# Recognition of bacterial thioredoxin by an antibody Fv

Target, bacterial thioredoxin: MSDKIANLTNDTFKSTISSATPTLVDFWAPWCGPCKAIAPILEELATELDGKVKITKVNVDDNDAISAEYGIRAIPTMLLFKGGQLVEQFVGMQPKASLKEKLLAKI

Starting Fv (H: and L: mark heavy- and light-chain residues, target residues have no prefix, and each chain is numbered sequentially): VH: EVQLVQSGGDLVQPGGSLRLSCAVSGFTISDASMTWVRQAPGRGLEWVSLIYRGGFIYYADSVKGRFTISRDNSKNTLYLQMNSLRVEDTAVYYCARLDGDESLSTMLDYWGQGTLVTVSS VL: DIQMTQSPSALSASVGDRVTITCQASQDVILGVNWYQQKPGKAPKLLIYDTDKLQTGVPSRFSGGGSGTDFTFTISSLQPEDIATYYCHQDDFDPMTFGQGTKVELK

The predicted pose of the binder on its target:
């Protein structure tokens, strides 16, 4: 697991998404193929967008309360937060270039 | 020994309904991700529906709203409820286990024997 | 949807021949592809997973390789029991998709 991508839990989620830095949260599970396929893309983006967008993950097997709060019914799903407010949602696999463009448009 | 034993295939008219069953042994269905894949006569494989271990459910666009995947953990059985059937739903339907624990890719490691669904007037 | 295109669609070969099947994805496959063998009237059987790993009990004459958009499946010395249709498969992108199949026949 890259140390550029924090794994959020019930205890750290609220404080992390409250940051003024835009925070992308990837809802995933280890048994989900498309979730594992997007992980390398997110590692690349974490490096390329360092300081601009914080990229984080929530394992839905371990943190069902967060998933329930935001109505996560499909994985992978990524939610973008600014100052604790949800500003964008990405459901399913995302091409790197498209995801990067959309994230940069929201900083 | 892992086995997936299917039943429920039949000849039905367009607009009809059918429930396919896939009884599993050698593993607990609640600990597994399961899928339905179909094969029209003389054609290739087409994914139909998936239920992940955590209960997330997905459907192919061609069947969404008409088919429902479910499982009964007490009977260790996967189901596919097919409603509003169309001629183009005619296929052999396979259940399969989706696996990929420490692997980087996810694969279908065990398959049922298949059951034929024919939709014809 | 990601398209998986196999080549050739069918081939004839003699016992002992080297057989190579290719599978081209319409987008980069990040994790890898799987290969299945289907004999007439039977369910598919997993042979190769994660591009190049043999499933337990699969003879060593079967192999796989490739990356990105280009993947290969090889039978080093065709045996009579290898007469079947072979499918490649990806689950990096929703929905998972299969190649159209390659039918292998004896000459």
């Amino acid at each position: 697991m890259s140390d550029k991508i924090a794994n959020l839990t019930n205890d750290t989620f609220k404080s992390t998404i409250s940051s003024a830095t835009p925070t992308l949260v990837d809802f995933w599970a280890p048994w989900c193929g498309p979730c594992k396929a997007i992980a390398p893309i997110l590692e690349e983006l974490a490096t390329e967008l360092d300081g601009k967008v914080k990229i984080t993950k929530v394992n839905v097997d371990d943190n069902d309360a967060i998933s329930a709060e935001y109505g996560i019914r499909a994985i992978p799903t990524m939610l973008l937060f600014k100052g604790g407010q949800l500003v964008e949602q990405f459901v399913g696999m995302q091409p790197k270039a498209s995801l990067k463009e959309k994230l940069l448009a929201k900083i | 020994e892992v086995q997936l034993v299917q039943s429920g295939g039949d000849l039905v008219q367009p607009g009809g309904s059918l429930r396919l069953s896939c009884a599993v042994s050698g593993f607990t269905i609640s600990d597994a991700s399961m899928t339905w894949v179909r094969q029209a006569p003389g054609r290739g494989l087409e994914w139909v529906s998936l239920i992940y271990r955590g209960g997330f459910i997905y459907y192919a666009d061609s069947v969404k709203g008409r088919f429902t995947i479910s499982r009964d953990n007490s009977k260790n059985t996967l189901y596919l409820q097919m409603n509003s059937l169309r001629v183009e739903d005619t296929a052999v339907y396979y259940c399969a286990r989706l696996d990929g624990d420490e692997s980087l890719s996810t694969m279908l490691d065990y398959w049922g024997q298949g059951t034929l669904v024919t939709v014809s007037s | 949807d990601i398209q998986m295109t196999q080549s050739p669609s069918a081939l004839s070969a003699s016992v002992g021949d080297r057989v190579t099947i290719t599978c081209q994805a319409s987008q980069d496959v990040i994790l890898g592809v799987n290969w299945y063998q289907q004999k007439p009237g039977k369910a598919p059987k997993l042979l190769i997973y994660d591009t190049d790993k043999l499933q337990t009990g699969v003879p060593s004459r079967f192999s796989g390789g490739g990356s990105g958009t280009d993947f290969t499946f090889t039978i080093s010395s065709l045996q009579p029991e290898d007469i079947a249709t072979y499918y490649c498969h990806q689950d990096d992108f929703d929905p998972m998709t299969f190649g159209q199949g390659t039918k292998v026949e004896l000459k």

All structures and outcomes below were inferred from structure predictions rather than measured.

## Trial 1

H:Y58F in CDR-H2 was paired with H:S105H in CDR-H3, and the modelled interface deteriorated relative to the starting design, which remained the incumbent. H:Y58 had rested against A74 and hydrogen-bonded to the I75 backbone, while H:S105 had only grazed K36. The variant could not be placed reliably, but removal of the tyrosine hydroxyl was a plausible cost.

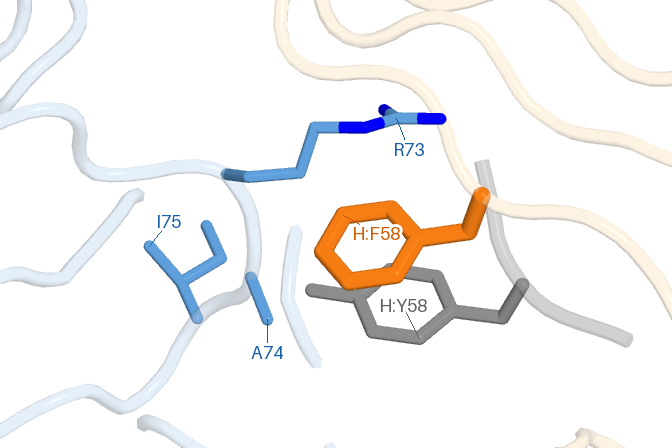
H:Y58F beside R73, A74 and I75, with the old side chain gray, the new one orange and target residues blue. The close-ups each come from a single predicted structure, whose polar contacts are dashed; the discussion ignores those that don't recur across predictions.

## Trial 2

With H:L104I and H:S105F, the modelled interface deteriorated. Both original CDR-H3 residues had made only glancing contact with K36. Branching near the backbone and an added ring may have disturbed the loop, although no dependable structure emerged to show it.

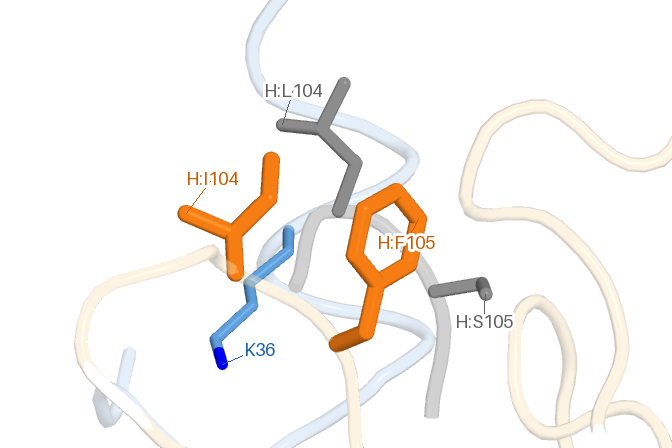
H:L104I and H:S105F near K36.

## Trial 3

H:Y58F returned alongside L:D91L in CDR-L3, and the modelled interface deteriorated. L:D91 had brushed G33 and P34; the new contacts were uncertain. A second setback involving phenylalanine suggested that the hydrogen bond to I75 mattered, though neither trial isolated it.

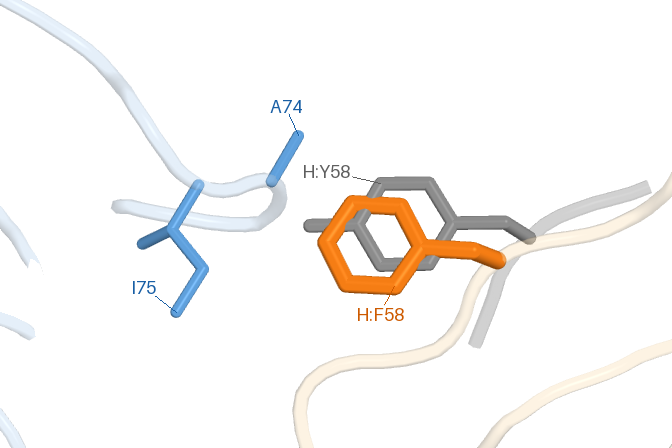
H:Y58F with A74 and I75.

## Trial 4

Combining H:D101E in CDR-H3 with L:D94P in CDR-L3 made the modelled interface deteriorate. Both aspartates had been marginal contacts, H:D101 with K36 and L:D94 with P34 and I75. Those contacts did not explain the result, and the variant's position was unresolved.

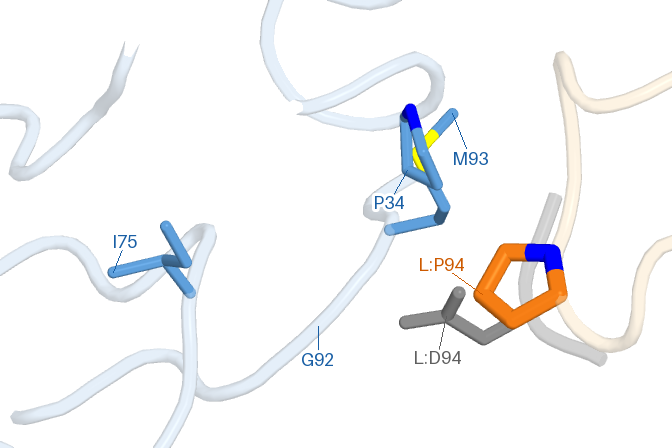
L:D94P among P34, I75, G92 and M93.

## Trial 5

After H:L104R and the CDR-L1 change L:I30Y, the modelled interface deteriorated. L:I30 had made hydrophobic contact with P40 and I41, whereas H:L104 had scarcely reached K36. A larger, more polar tyrosine may have suited that hydrophobic patch poorly, but the prediction was too uncertain to tell.

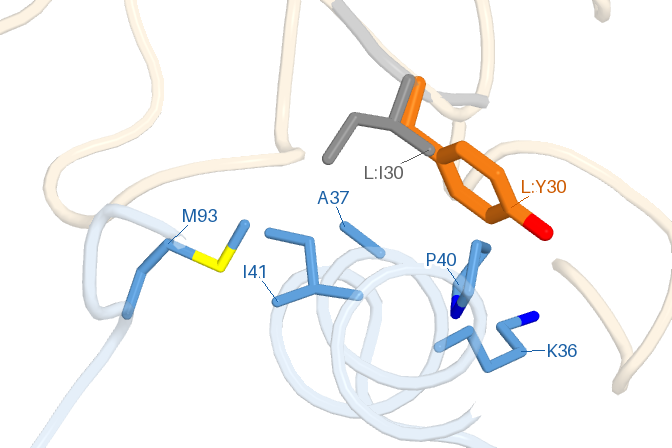
L:I30Y overlaid on the incumbent's pose, near A37, P40 and I41.

## Trial 6

H:S33W in CDR-H1 and L:L31M in CDR-L1 caused the modelled interface to deteriorate sharply. H:S33 had skimmed W31, and L:L31 had lain against K36 and A37. No reliable arrangement was found. Tryptophan may have crowded W31, or flexible methionine may have fitted less snugly than leucine.

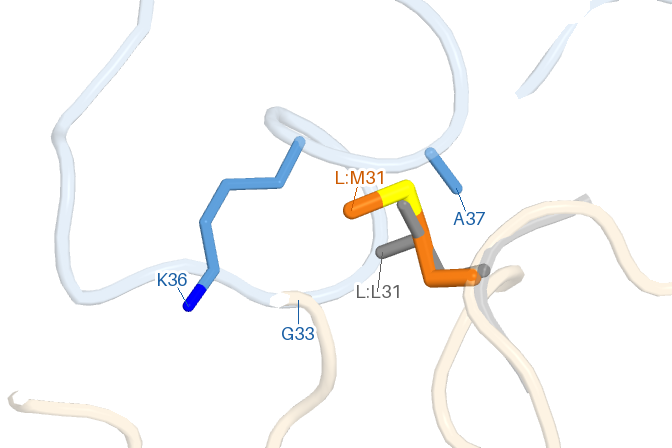
L:L31M superimposed on the incumbent's pose, with G33, K36 and A37.

## Trial 7

The changes were H:Y52F in CDR-H2 and L:L31H, and the modelled interface deteriorated markedly. H:Y52 had packed against W31 and C32, and L:L31 against K36 and A37. With the new geometry unsettled, either the lost hydroxyl or a polar ring in place of leucine could have been responsible.

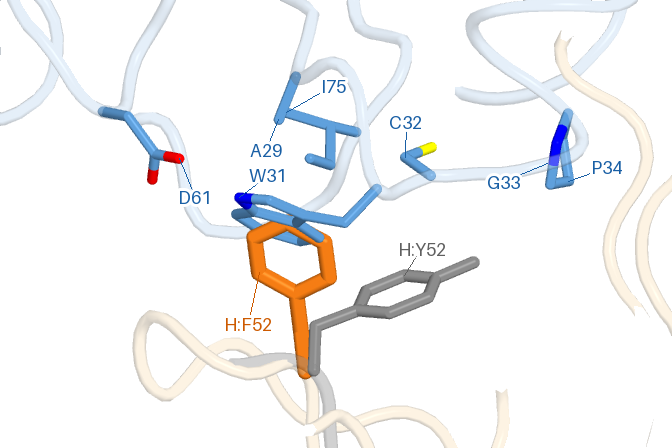
H:Y52F laid onto the incumbent's pose, near W31, C32 and I75.

## Trial 8

H:S33N and H:L104R improved the modelled interface, and both entered the incumbent. H:N33 packed against W31, which serine had hardly reached. Position H:104 went from a faint contact with K36 to a hydrogen bond through its own backbone, and H:R53 gained a salt bridge with D61.

Asparagine's modest extra length probably suited the space beside the W31 ring. Charge attraction could not explain a benefit from arginine at K36, since both are positive. Neither change could be credited alone.

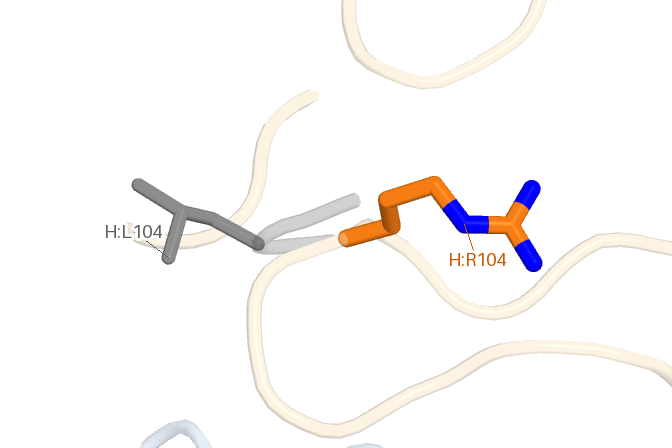
H:L104R, with no target residue close enough to be drawn.

## Trial 9

When H:R104Y was combined with L:D92Y in CDR-L3, the modelled interface deteriorated severely. The incumbent had used the H:R104 backbone to engage K36 and had set L:D92 against A37. Two new rings may have been hard to accommodate, though the variant yielded no trustworthy contacts.

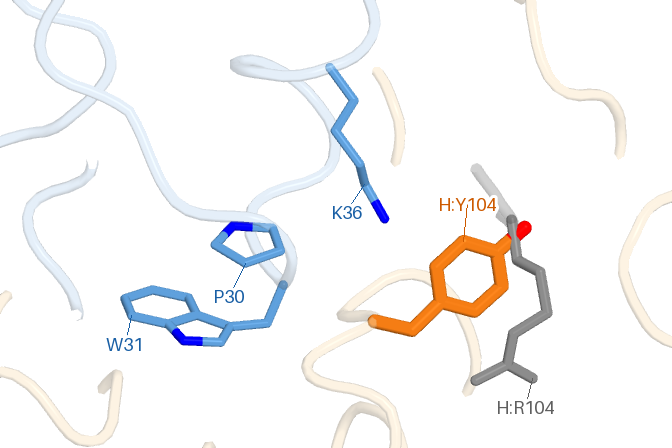
H:R104Y overlaid on the incumbent's pose, with P30, W31 and K36.

## Trial 10

Under H:Y58D and the CDR-L3 change L:F93V, the modelled interface deteriorated. Both removed aromatic contacts, those of H:Y58 with A74 and L:F93 with M93. The new placement was doubtful, but aspartate was unlikely to reproduce the hydrogen bond to I75, and valine offered methionine less surface.

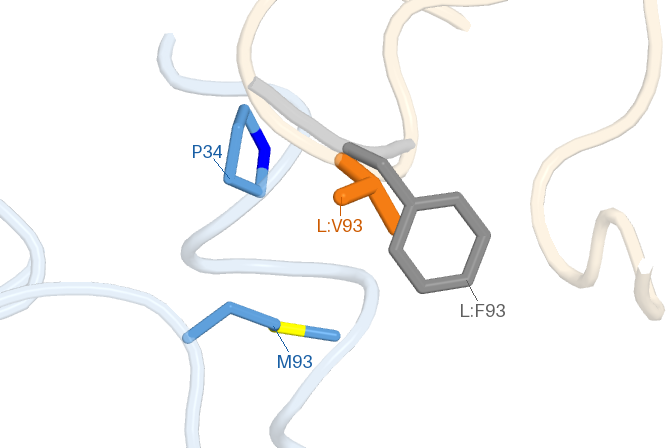
L:F93V beside P34 and M93.

## Trial 11

L:D92A and L:D94P greatly improved the modelled interface and were carried forward. Where L:D92 had pressed on A37, alanine lightly touched G33, P34, A37 and M93. L:P94 retained the aspartate's packing against P34 and added M93.

CDR-H3 contacts shifted too. The backbones of H:G100 and H:S103 gained hydrogen bonds to K36, replacing those from H:D101 and H:T106, and H:E102 lost its contact with W28.

Removing two carboxylates from a largely nonpolar patch plausibly lowered the cost of burying it. Because L:D94P had also featured in the decline of trial 4, its value may have depended on the accompanying residues.

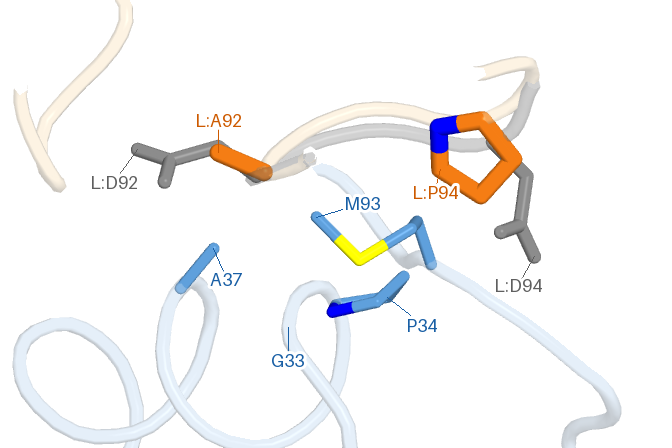
L:D92A and L:D94P with G33, P34, A37 and M93.

## Trial 12

With H:N33I and L:A92F, the modelled interface deteriorated steeply. H:N33 had lain against W31, and L:A92 had sat just within reach of G33, P34, A37 and M93. The variant lacked a credible placement, but together with trial 9 it suggested little room for a ring at L:92.

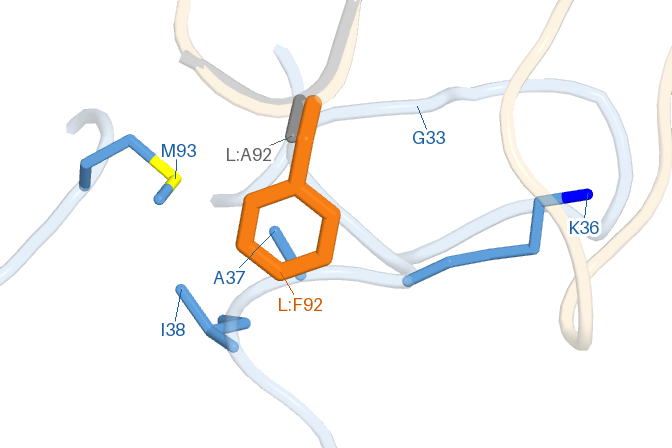
L:A92F superimposed on the incumbent's pose, near G33, A37 and M93.

## Trial 13

Two reversions, H:R104L and L:P94D, made the modelled interface deteriorate substantially. Leucine preserved the backbone hydrogen bond to K36, which therefore did not require arginine. Aspartate lost the packing against M93 and only grazed P34, although L:I30 settled against A37. The contacts pointed to loss of proline as the likelier cause.

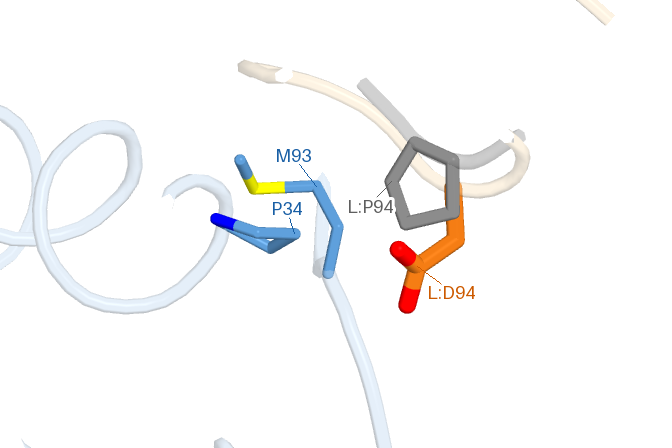
L:P94D beside P34 and M93.

## Trial 14

H:Y52E was paired with L:I30F, and the modelled interface deteriorated sharply. H:Y52 had covered W31, C32 and I75, while L:I30 had merely brushed A37. Although the new contacts were unresolved, putting a charge against that hydrophobic cluster was probably costly.

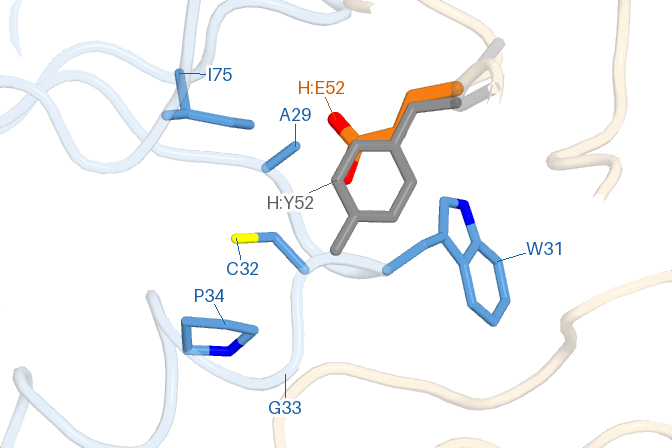
H:Y52E near W31, C32 and I75.

## Trial 15

Following H:Y58L and L:D91S, the modelled interface deteriorated greatly. Leucine made no persistent target contact, giving up both the A74 packing and the I75 hydrogen bond. Serine skimmed G33 and P34 much as aspartate had. H:Y52 also lost C32, and H:R104 its bond to K36, suggesting that H:Y58 had helped to position the wider interface.

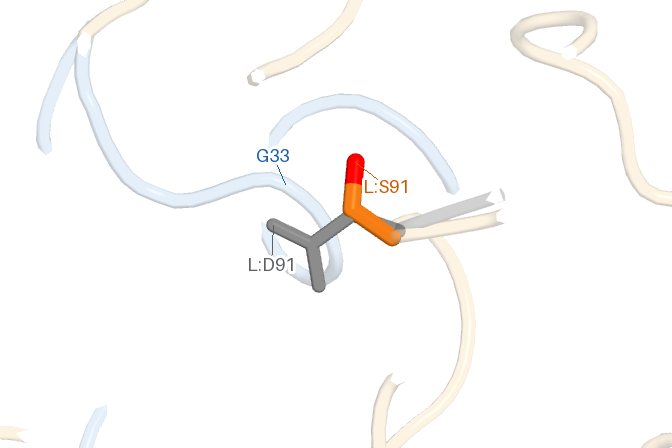
L:D91S beside G33.

## Trial 16

The adjacent changes L:I30V and L:L31D led the modelled interface to deteriorate markedly. Valine made firmer contact with A37, but aspartate only grazed G33, K36 and A37, where leucine had packed. One backbone hydrogen bond to K36 passed from H:G100 to H:D101. No salt bridge appeared between L:D31 and K36, so nonpolar packing seemed more useful here than an opposite charge.

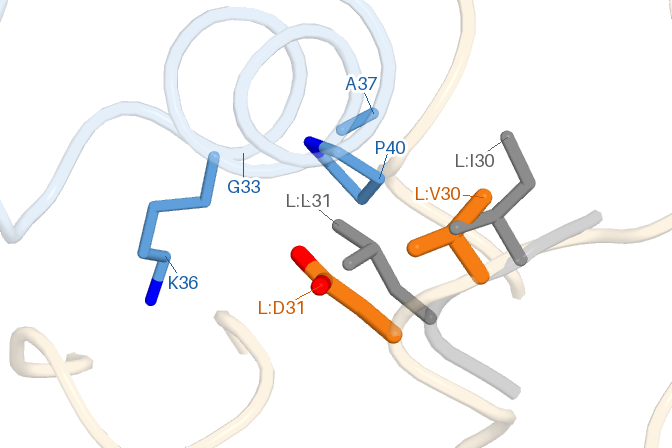
L:I30V and L:L31D with G33, K36, A37 and P40.

## Trial 17

On introducing H:R53K in CDR-H2 and H:G100L in CDR-H3, the modelled interface deteriorated severely. H:R53 had leaned on W31 and paired with D61, while the H:G100 backbone had engaged K36. Lysine lacks arginine's flat guanidinium group, and leucine restricts backbone shapes open to glycine. Without a dependable structure, both explanations remained possible.

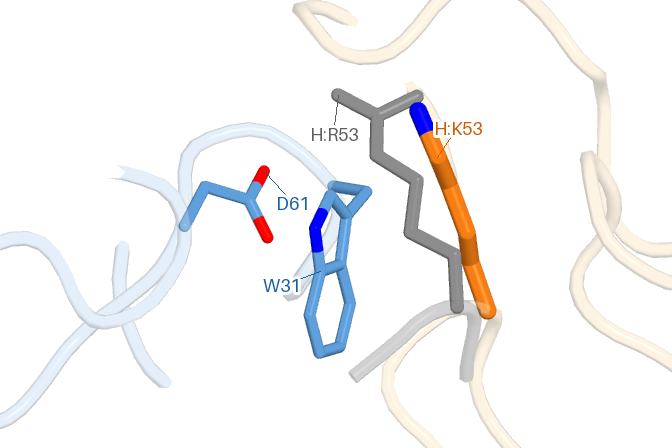
H:R53K with W31 and D61.

## Trial 18

H:D101S and H:M107Y, both in CDR-H3, improved the modelled interface and joined the incumbent. Serine nestled against P30, whereas aspartate had only brushed P30 and W31, and H:R53 added packing to its salt bridge with D61. A small neutral residue may have approached the proline more easily. Neither residue at H:107 contacted the target consistently, so any contribution there was presumably indirect.

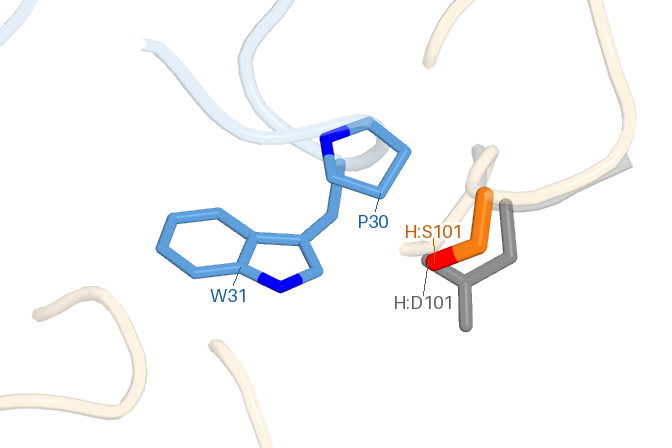
H:D101S beside P30 and W31.

## What the target asks of a binder

The design from trial 18 was the best overall, with a confidently predicted interface that was greatly improved over the start. It carried H:S33N, H:D101S, H:L104R, H:M107Y, L:D92A and L:D94P.

Final sequence: VH: EVQLVQSGGDLVQPGGSLRLSCAVSGFTISDANMTWVRQAPGRGLEWVSLIYRGGFIYYADSVKGRFTISRDNSKNTLYLQMNSLRVEDTAVYYCARLDGSESRSTYLDYWGQGTLVTVSS VL: DIQMTQSPSALSASVGDRVTITCQASQDVILGVNWYQQKPGKAPKLLIYDTDKLQTGVPSRFSGGGSGTDFTFTISSLQPEDIATYYCHQDAFPPMTFGQGTKVELK

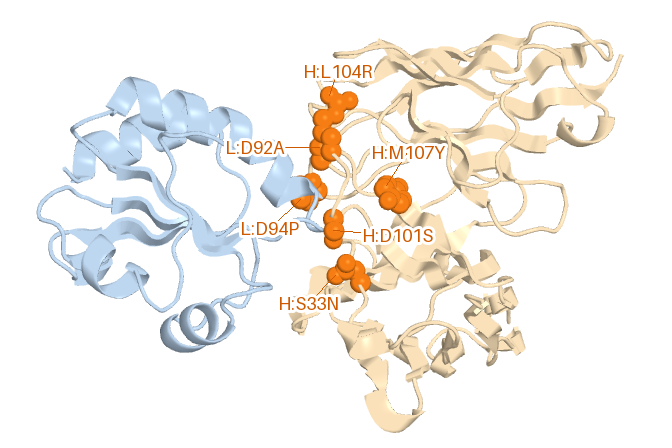
The final complex, with thioredoxin pale blue, the Fv pale orange and side chains that differ from the start as orange spheres.

Because changes came in pairs, preferences at single positions remain inferences. The predictions favor an aromatic CDR-H2: H:Y52 against W31, C32 and I75; the unvaried H:F56 across W31, V60 and I72 through I75; and H:Y58 on A74, hydrogen-bonded to the I75 backbone. Around W31 they favor a modest polar side chain at H:33 and an arginine at H:53 that also reaches D61.

In CDR-H3, they favor a loop that offers K36 the backbones of H:G100, H:S103 and H:R104, with small H:S101 against P30 and H:T106 against W31 and G33. On the light chain, the preference is nonpolar: L:L31 against G33, K36 and A37, a small L:A92, L:F93 on M93, and L:P94 spanning P34 and M93.

The predictions disfavor carboxylates facing these nonpolar patches, bulky rings at H:33 or L:92, and replacement of the two contacting CDR-H2 tyrosines or L:L31, even by similar residues.